# Mutating a minibinder against acyl carrier protein

The target is acyl carrier protein from Bacillales: MAYKIFKEGDWMNIEDIESKLREIMSKTVELEVSIYNVEKEKNLFSIGMDSMDCIKVIVAIENEFQIEFDDGDIVEHFESLQSISKYVVTKKNI

The starting binder is: SSEEERLRARAKEILARIFDYFEKKGGGPATRELREKFIEVVRDVEDVDFAAKVLLRVFRMEDLDVPVTREELKEVIRVVRAQQ

Predicted structure:
Amino acid sequence: MAYKIFKEGDWMNIEDIESKLREIMSKTVELEVSIYNVEKEKNLFSIGMDSMDCIKVIVAIENEFQIEFDDGDIVEHFESLQSISKYVVTKKNI
Amino acid sequence: SSEEERLRARAKEILARIFDYFEKKGGGPATRELREKFIEVVRDVEDVDFAAKVLLRVFRMEDLDVPVTREELKEVIRVVRAQQ
Repeated sequence: MAYKIFKEGDWMNIEDIESKLREIMSKTVELEVSIYNVEKEKNLFSIGMDSMDCIKVIVAIENEFQIEFDDGDIVEHFESLQSISKYVVTKKNI
Repeated sequence: SSEEERLRARAKEILARIFDYFEKKGGGPATRELREKFIEVVRDVEDVDFAAKVLLRVFRMEDLDVPVTREELKEVIRVVRAQQ
């Protein structure tokens, strides 16, 4: 019972969330480089993500993790796989 | 069929309402870009419900009170795709 509950995301660490974000982005946006080869600290806009891509990814993340990005948080936190993963952890723990 | 004609007429009505709102909002460069992004999402985003959610999020972030519901957006998207 406890094992099953924890597997449904209650115990996801940042690395697990990062892996899920790569899967989400691969399905949501088309980039010239594979998101699976992008370093976690890399600025996503520097590799071709534009503002519409950002919105699509945000909506997909909200659906997957059952969270909501505060509109004012997007500029500060939507930058890299790492920064987004940290933000997701924060919103999941509320 | 007559159902297809009714759905097309409904979608045309919804779409006209959306673009009329954009025109009345002043039609500046940002509004023109938004119209282009609306068309892009309707045409290109594969999942109908996801596309509708993306459009509503875009409207919210632009502080636009576009007079359309998620279900109305899905009606438009379905029709546009059936005609492609």

All structures and binding outcomes here are computed predictions, not measurements.

## The interface edges and supporting helices

The first design combines K37L and R60A. The binder's K37, on helix 2, lies against target M52, while R60, on helix 3, forms salt bridges with target E68 and D71. If both mutations were made, binding would probably be severely compromised. No reliable bound arrangement emerges. Alanine cannot form salt bridges, which is a plausible cause, but K37L may share the blame.

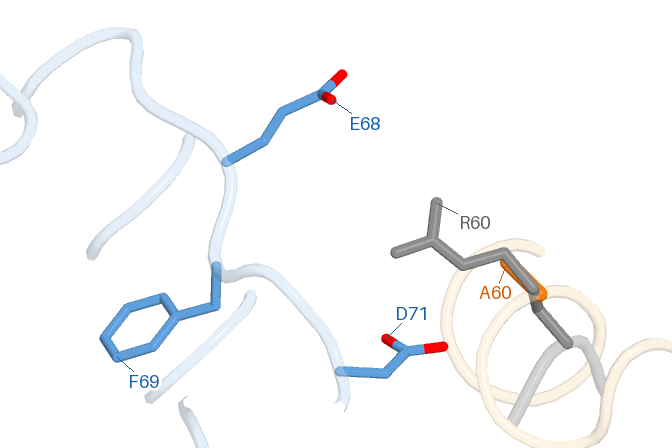
R60A beside target E68, F69 and D71, with the old side chain gray, the new one orange and target residues blue. These views use one predicted model apiece and draw its polar contacts as dashes; the text counts only contacts that most of the models share.

Back on the starting binder, L7A and T31A change residues in helices 1 and 2 that have no consistent contact with the target. This mutant has enhanced predicted binding, and both mutations are carried forward. Neither alanine makes a steady contact either, so the contacts do not explain the gain.

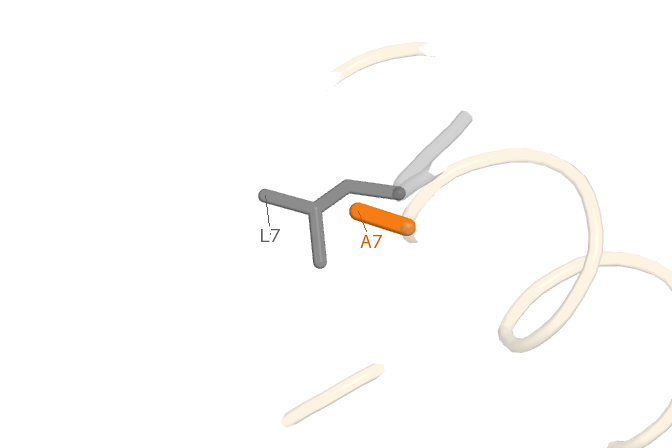
L7A, with no target residue near enough to draw.

## Helix 3 around target V59

V54L lengthens a helix 3 side chain that rests against target K56 and V59. It presumably makes the binder far inferior to the best design so far. The binder can no longer be placed with confidence, which suggests that this spot lacks room for even one more carbon.

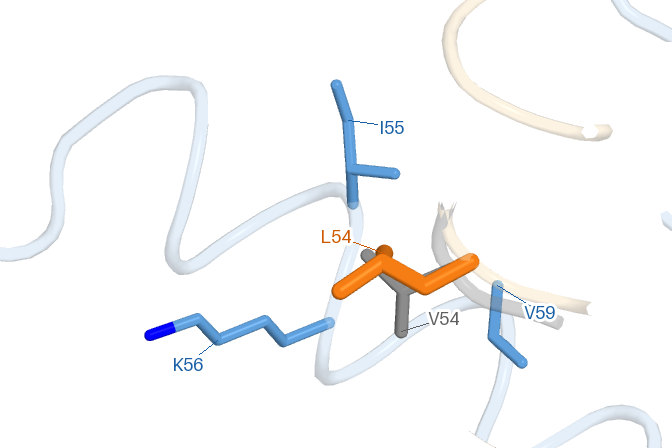
V54L near target I55, K56 and V59.

R57H replaces a helix 3 arginine that lies along target I55 and V59, forms salt bridges with E62 and D71, and hydrogen-bonds to the backbone of F69. With this mutation, binding would probably suffer greatly. No convincing complex is found. Histidine is shorter and mostly uncharged, so it likely cannot cross the nonpolar surface and pair with the acids beyond.

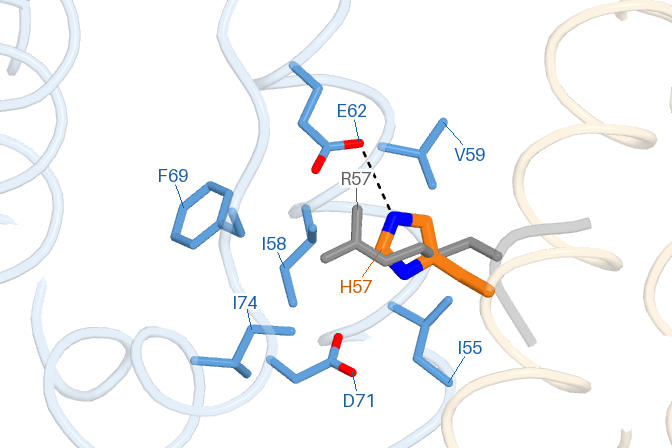
R57H among target I55, V59, E62, F69 and D71.

K53Q removes the charge from a helix 3 position that hydrogen-bonds to target N63. The mutant's predicted binding is enhanced, and K53Q is kept. Q53 now leans on target V59. A shorter, neutral side chain may settle more comfortably beside that nonpolar residue.

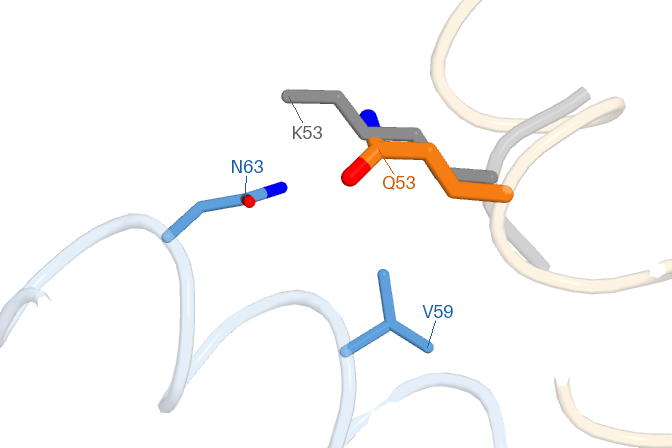
K53Q beside target V59 and N63.

## The target's nonpolar patch and its polar border

R60Y and M61F put two rings on helix 3, where R60 pairs with target E68 and D71, and M61 touches target I55 and I74. Together they presumably leave the binder inferior to the best design so far. Y60 contacts and hydrogen-bonds to D71, and F61 adds target I58 to methionine's partners. However, both salt bridges at position 60 disappear, as does the one from binder R57 to D71. The added packing apparently does not repay the lost charge pairing.

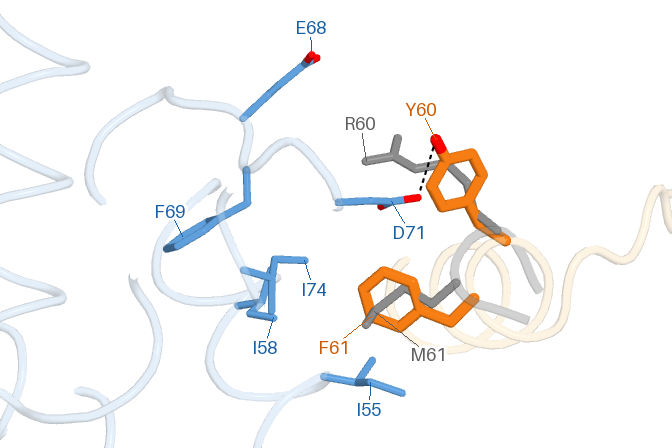
R60Y and M61F near target I55, I58, E68, D71 and I74.

V41L and F50L change the binder's helix 2 valine, which touches target M52, and a helix 3 ring that spans target K56, V59 and A60. Were both made, binding would probably be much weaker. L41 still meets M52, but L50 retains only V59. The reduced coverage points toward F50L, although neither mutation is tested alone.

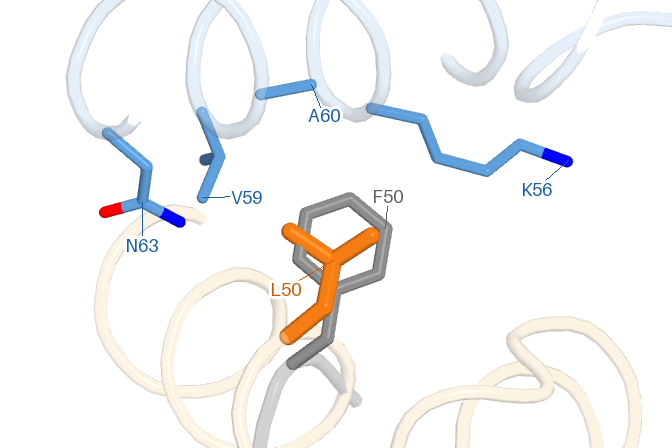
F50L near target K56, V59, A60 and N63.

Q53K and M61F replace the glutamine resting on target V59 and the methionine against target I55 and I74. This mutant shows diminished predicted binding. K53 trades V59 for its former hydrogen bond to target N63, and F61 reaches only I55. Undoing the helpful K53Q likely contributes, and the rigid ring may also fit less well than flexible methionine.

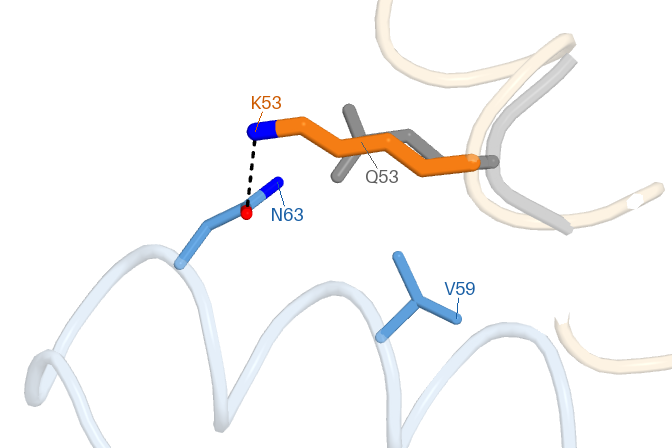
Q53K beside target V59 and N63.

K37Q and Q53R alter the binder residues touching target M52 and V59, respectively. The pair presumably makes binding far poorer than in the best design so far. Q37 stays on M52, while R53 only grazes target V59 and N63. As with lysine, a long, positive side chain may suit position 53 poorly, though K37Q could also matter.

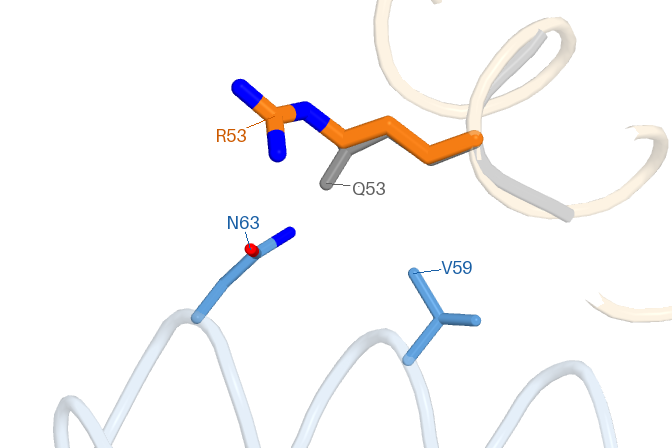
Q53R beside target V59 and N63.

E40K reverses a helix 2 charge that just brushes target M52 and K56, while R57L replaces the arginine linking target I55, V59, E62, F69 and D71. If these mutations were made, binding would probably fall sharply. The binder finds no dependable placement. Leucine offers nonpolar surface but no salt bridge or side-chain hydrogen bond, and K40 might also repel target K56.

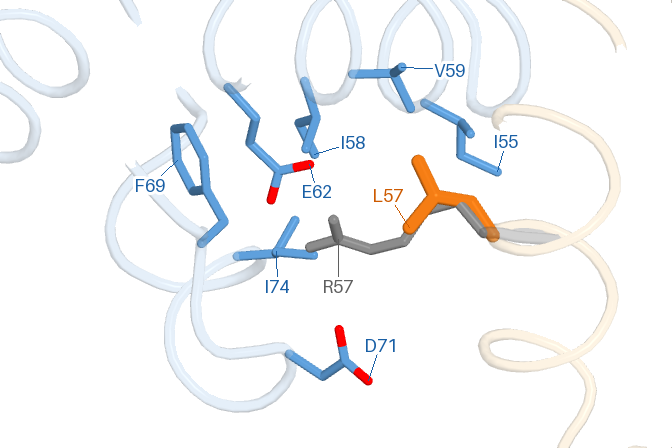
R57L, laid onto the earlier design's pose, near target I55, V59, E62, F69 and D71.

F50P and R57P replace the ring covering target K56, V59 and A60 and the arginine paired with target E62 and D71. The mutant's predicted binding is greatly diminished, with no trustworthy complex to inspect. Besides removing both side chains, the prolines may distort helix 3, because proline lacks the backbone NH that helical hydrogen bonds require.

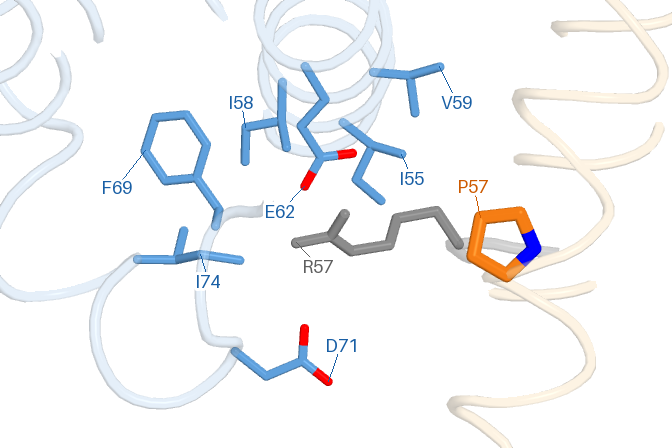
R57P, overlaid on the earlier design's pose, near target I55, V59, E62, F69 and D71.

V58F and M61I both fall on helix 3, where V58 touches target M52 and I55, and M61 touches target I55 and I74. They presumably make the binder superior to the best design so far, and both join L7A, T31A and K53Q. F58 and I61 keep the same partners, so the gain may come from a closer fit. The ring could bury more surface, and isoleucine has less flexibility to lose on binding than methionine. Their separate contributions are unknown.

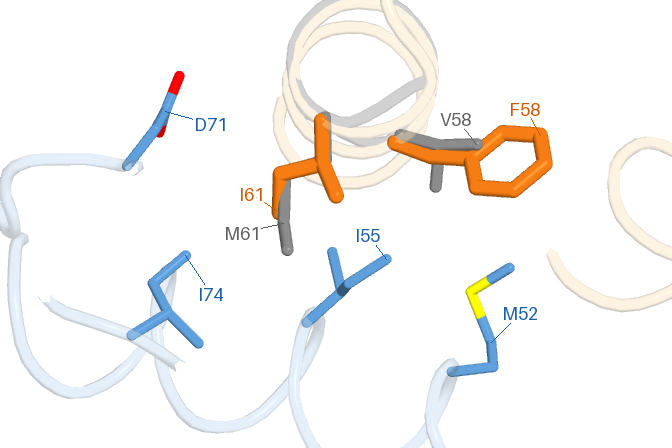
V58F and M61I near target M52, I55, D71 and I74.

F50V and I61T shrink the side chain over target K56, V59 and A60 and the one against target I55 and I74. With both in place, binding would probably be badly compromised. V50 merely skims target V59 and N63, and T61 hardly reaches I55. Binder R57 also loses V59, and R60 loses its salt bridge to target E68. Less nonpolar bulk at both ends of this stretch seems to loosen the contacts between them.

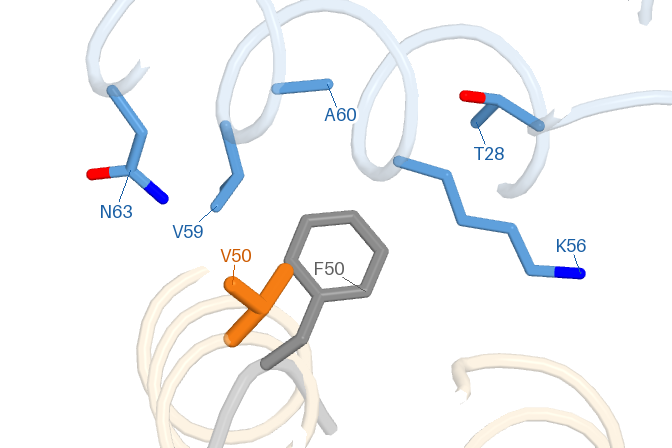
F50V near target T28, K56, V59, A60 and N63.

K37M and F50L change the lysine on target M52 and, again, the ring across target K56, V59 and A60. This mutant has much weaker predicted binding. M37 keeps M52, but L50 holds only V59. Binder D44 gains a salt bridge to K56, while Q53 loses a hydrogen bond to target N63 that it makes in the best design so far. Both designs containing F50L fare badly, which implicates that mutation without isolating it.

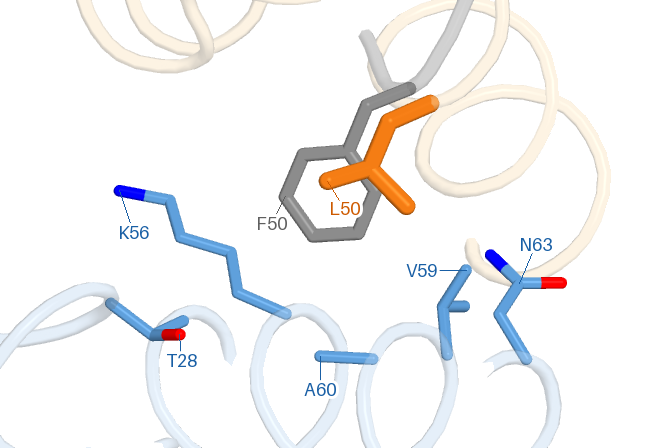
F50L near target T28, K56, V59, A60 and N63.

V54F enlarges the valine against target K56 and V59, and R60K swaps the arginine paired with target E68 and D71 for another positive residue. They presumably leave the binder far behind the best design so far. No clear binding mode is predicted. Crowding at position 54 would agree with V54L, and lysine may also bridge two acids less readily than arginine's broad tip.

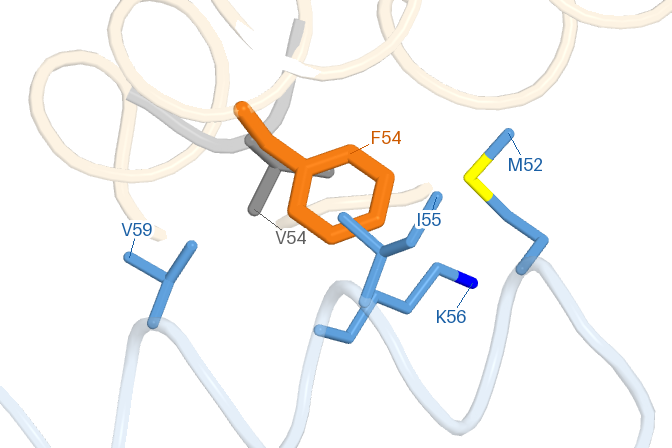
V54F, laid onto the earlier design's pose, near target M52, I55, K56 and V59.

## Outside the interface: helices 1 and 4

R6E, on helix 1, and V79A, on helix 4, change binder residues with no lasting target contact. If both were made, binding would probably be about the same. The new residues make no steady contact either, which fits that outcome, and neither is kept.

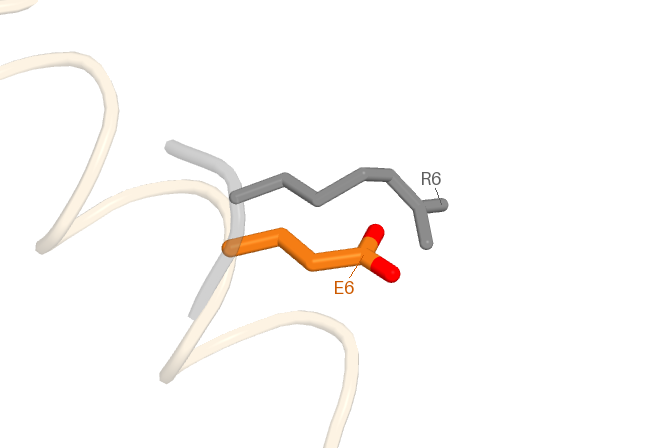
R6E, with no target residue near enough to draw.

## The whole interface

The best design overall carries L7A, T31A, K53Q, V58F and M61I. Its interface is confidently modelled, and it is predicted to bind far better than the starting binder.

Its sequence is: SSEEERARARAKEILARIFDYFEKKGGGPAARELREKFIEVVRDVEDVDFAAQVLLRFFRIEDLDVPVTREELKEVIRVVRAQQ

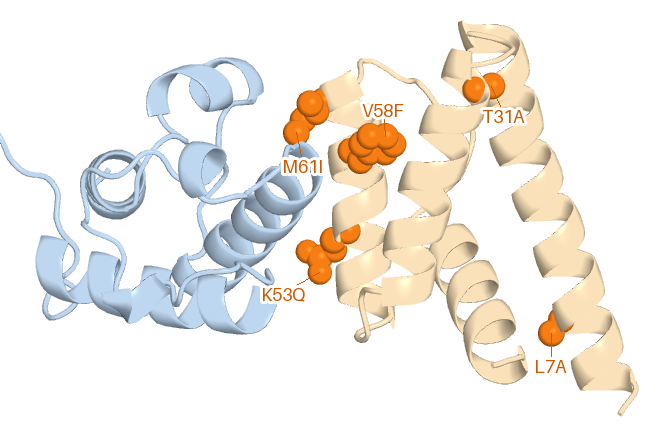
The final complex, with the target pale blue, the binder pale orange and side chains that differ from the start as orange spheres.

The predictions favor a binder whose helix 3 covers the target's nonpolar patch of M52, I55, V59 and I74 and reaches the acids beside it. The preferred nonpolar set is a broad ring at binder position 50, a small valine at 54, and F58 together with I61. Binder K37 and V41 add contact with target M52, and V45, in a loop, meets target K56.

Along the polar border, the predictions favor arginines at binder positions 57 and 60, facing target E62, E68 and D71, and a neutral glutamine at 53 beside target V59 and N63. They argue against replacing R57 or enlarging V54, and against a positive charge at 53. With less certainty, since these mutations come only in pairs, they also disfavor shrinking F50, replacing R60, putting phenylalanine or threonine at 61, and introducing proline into helix 3.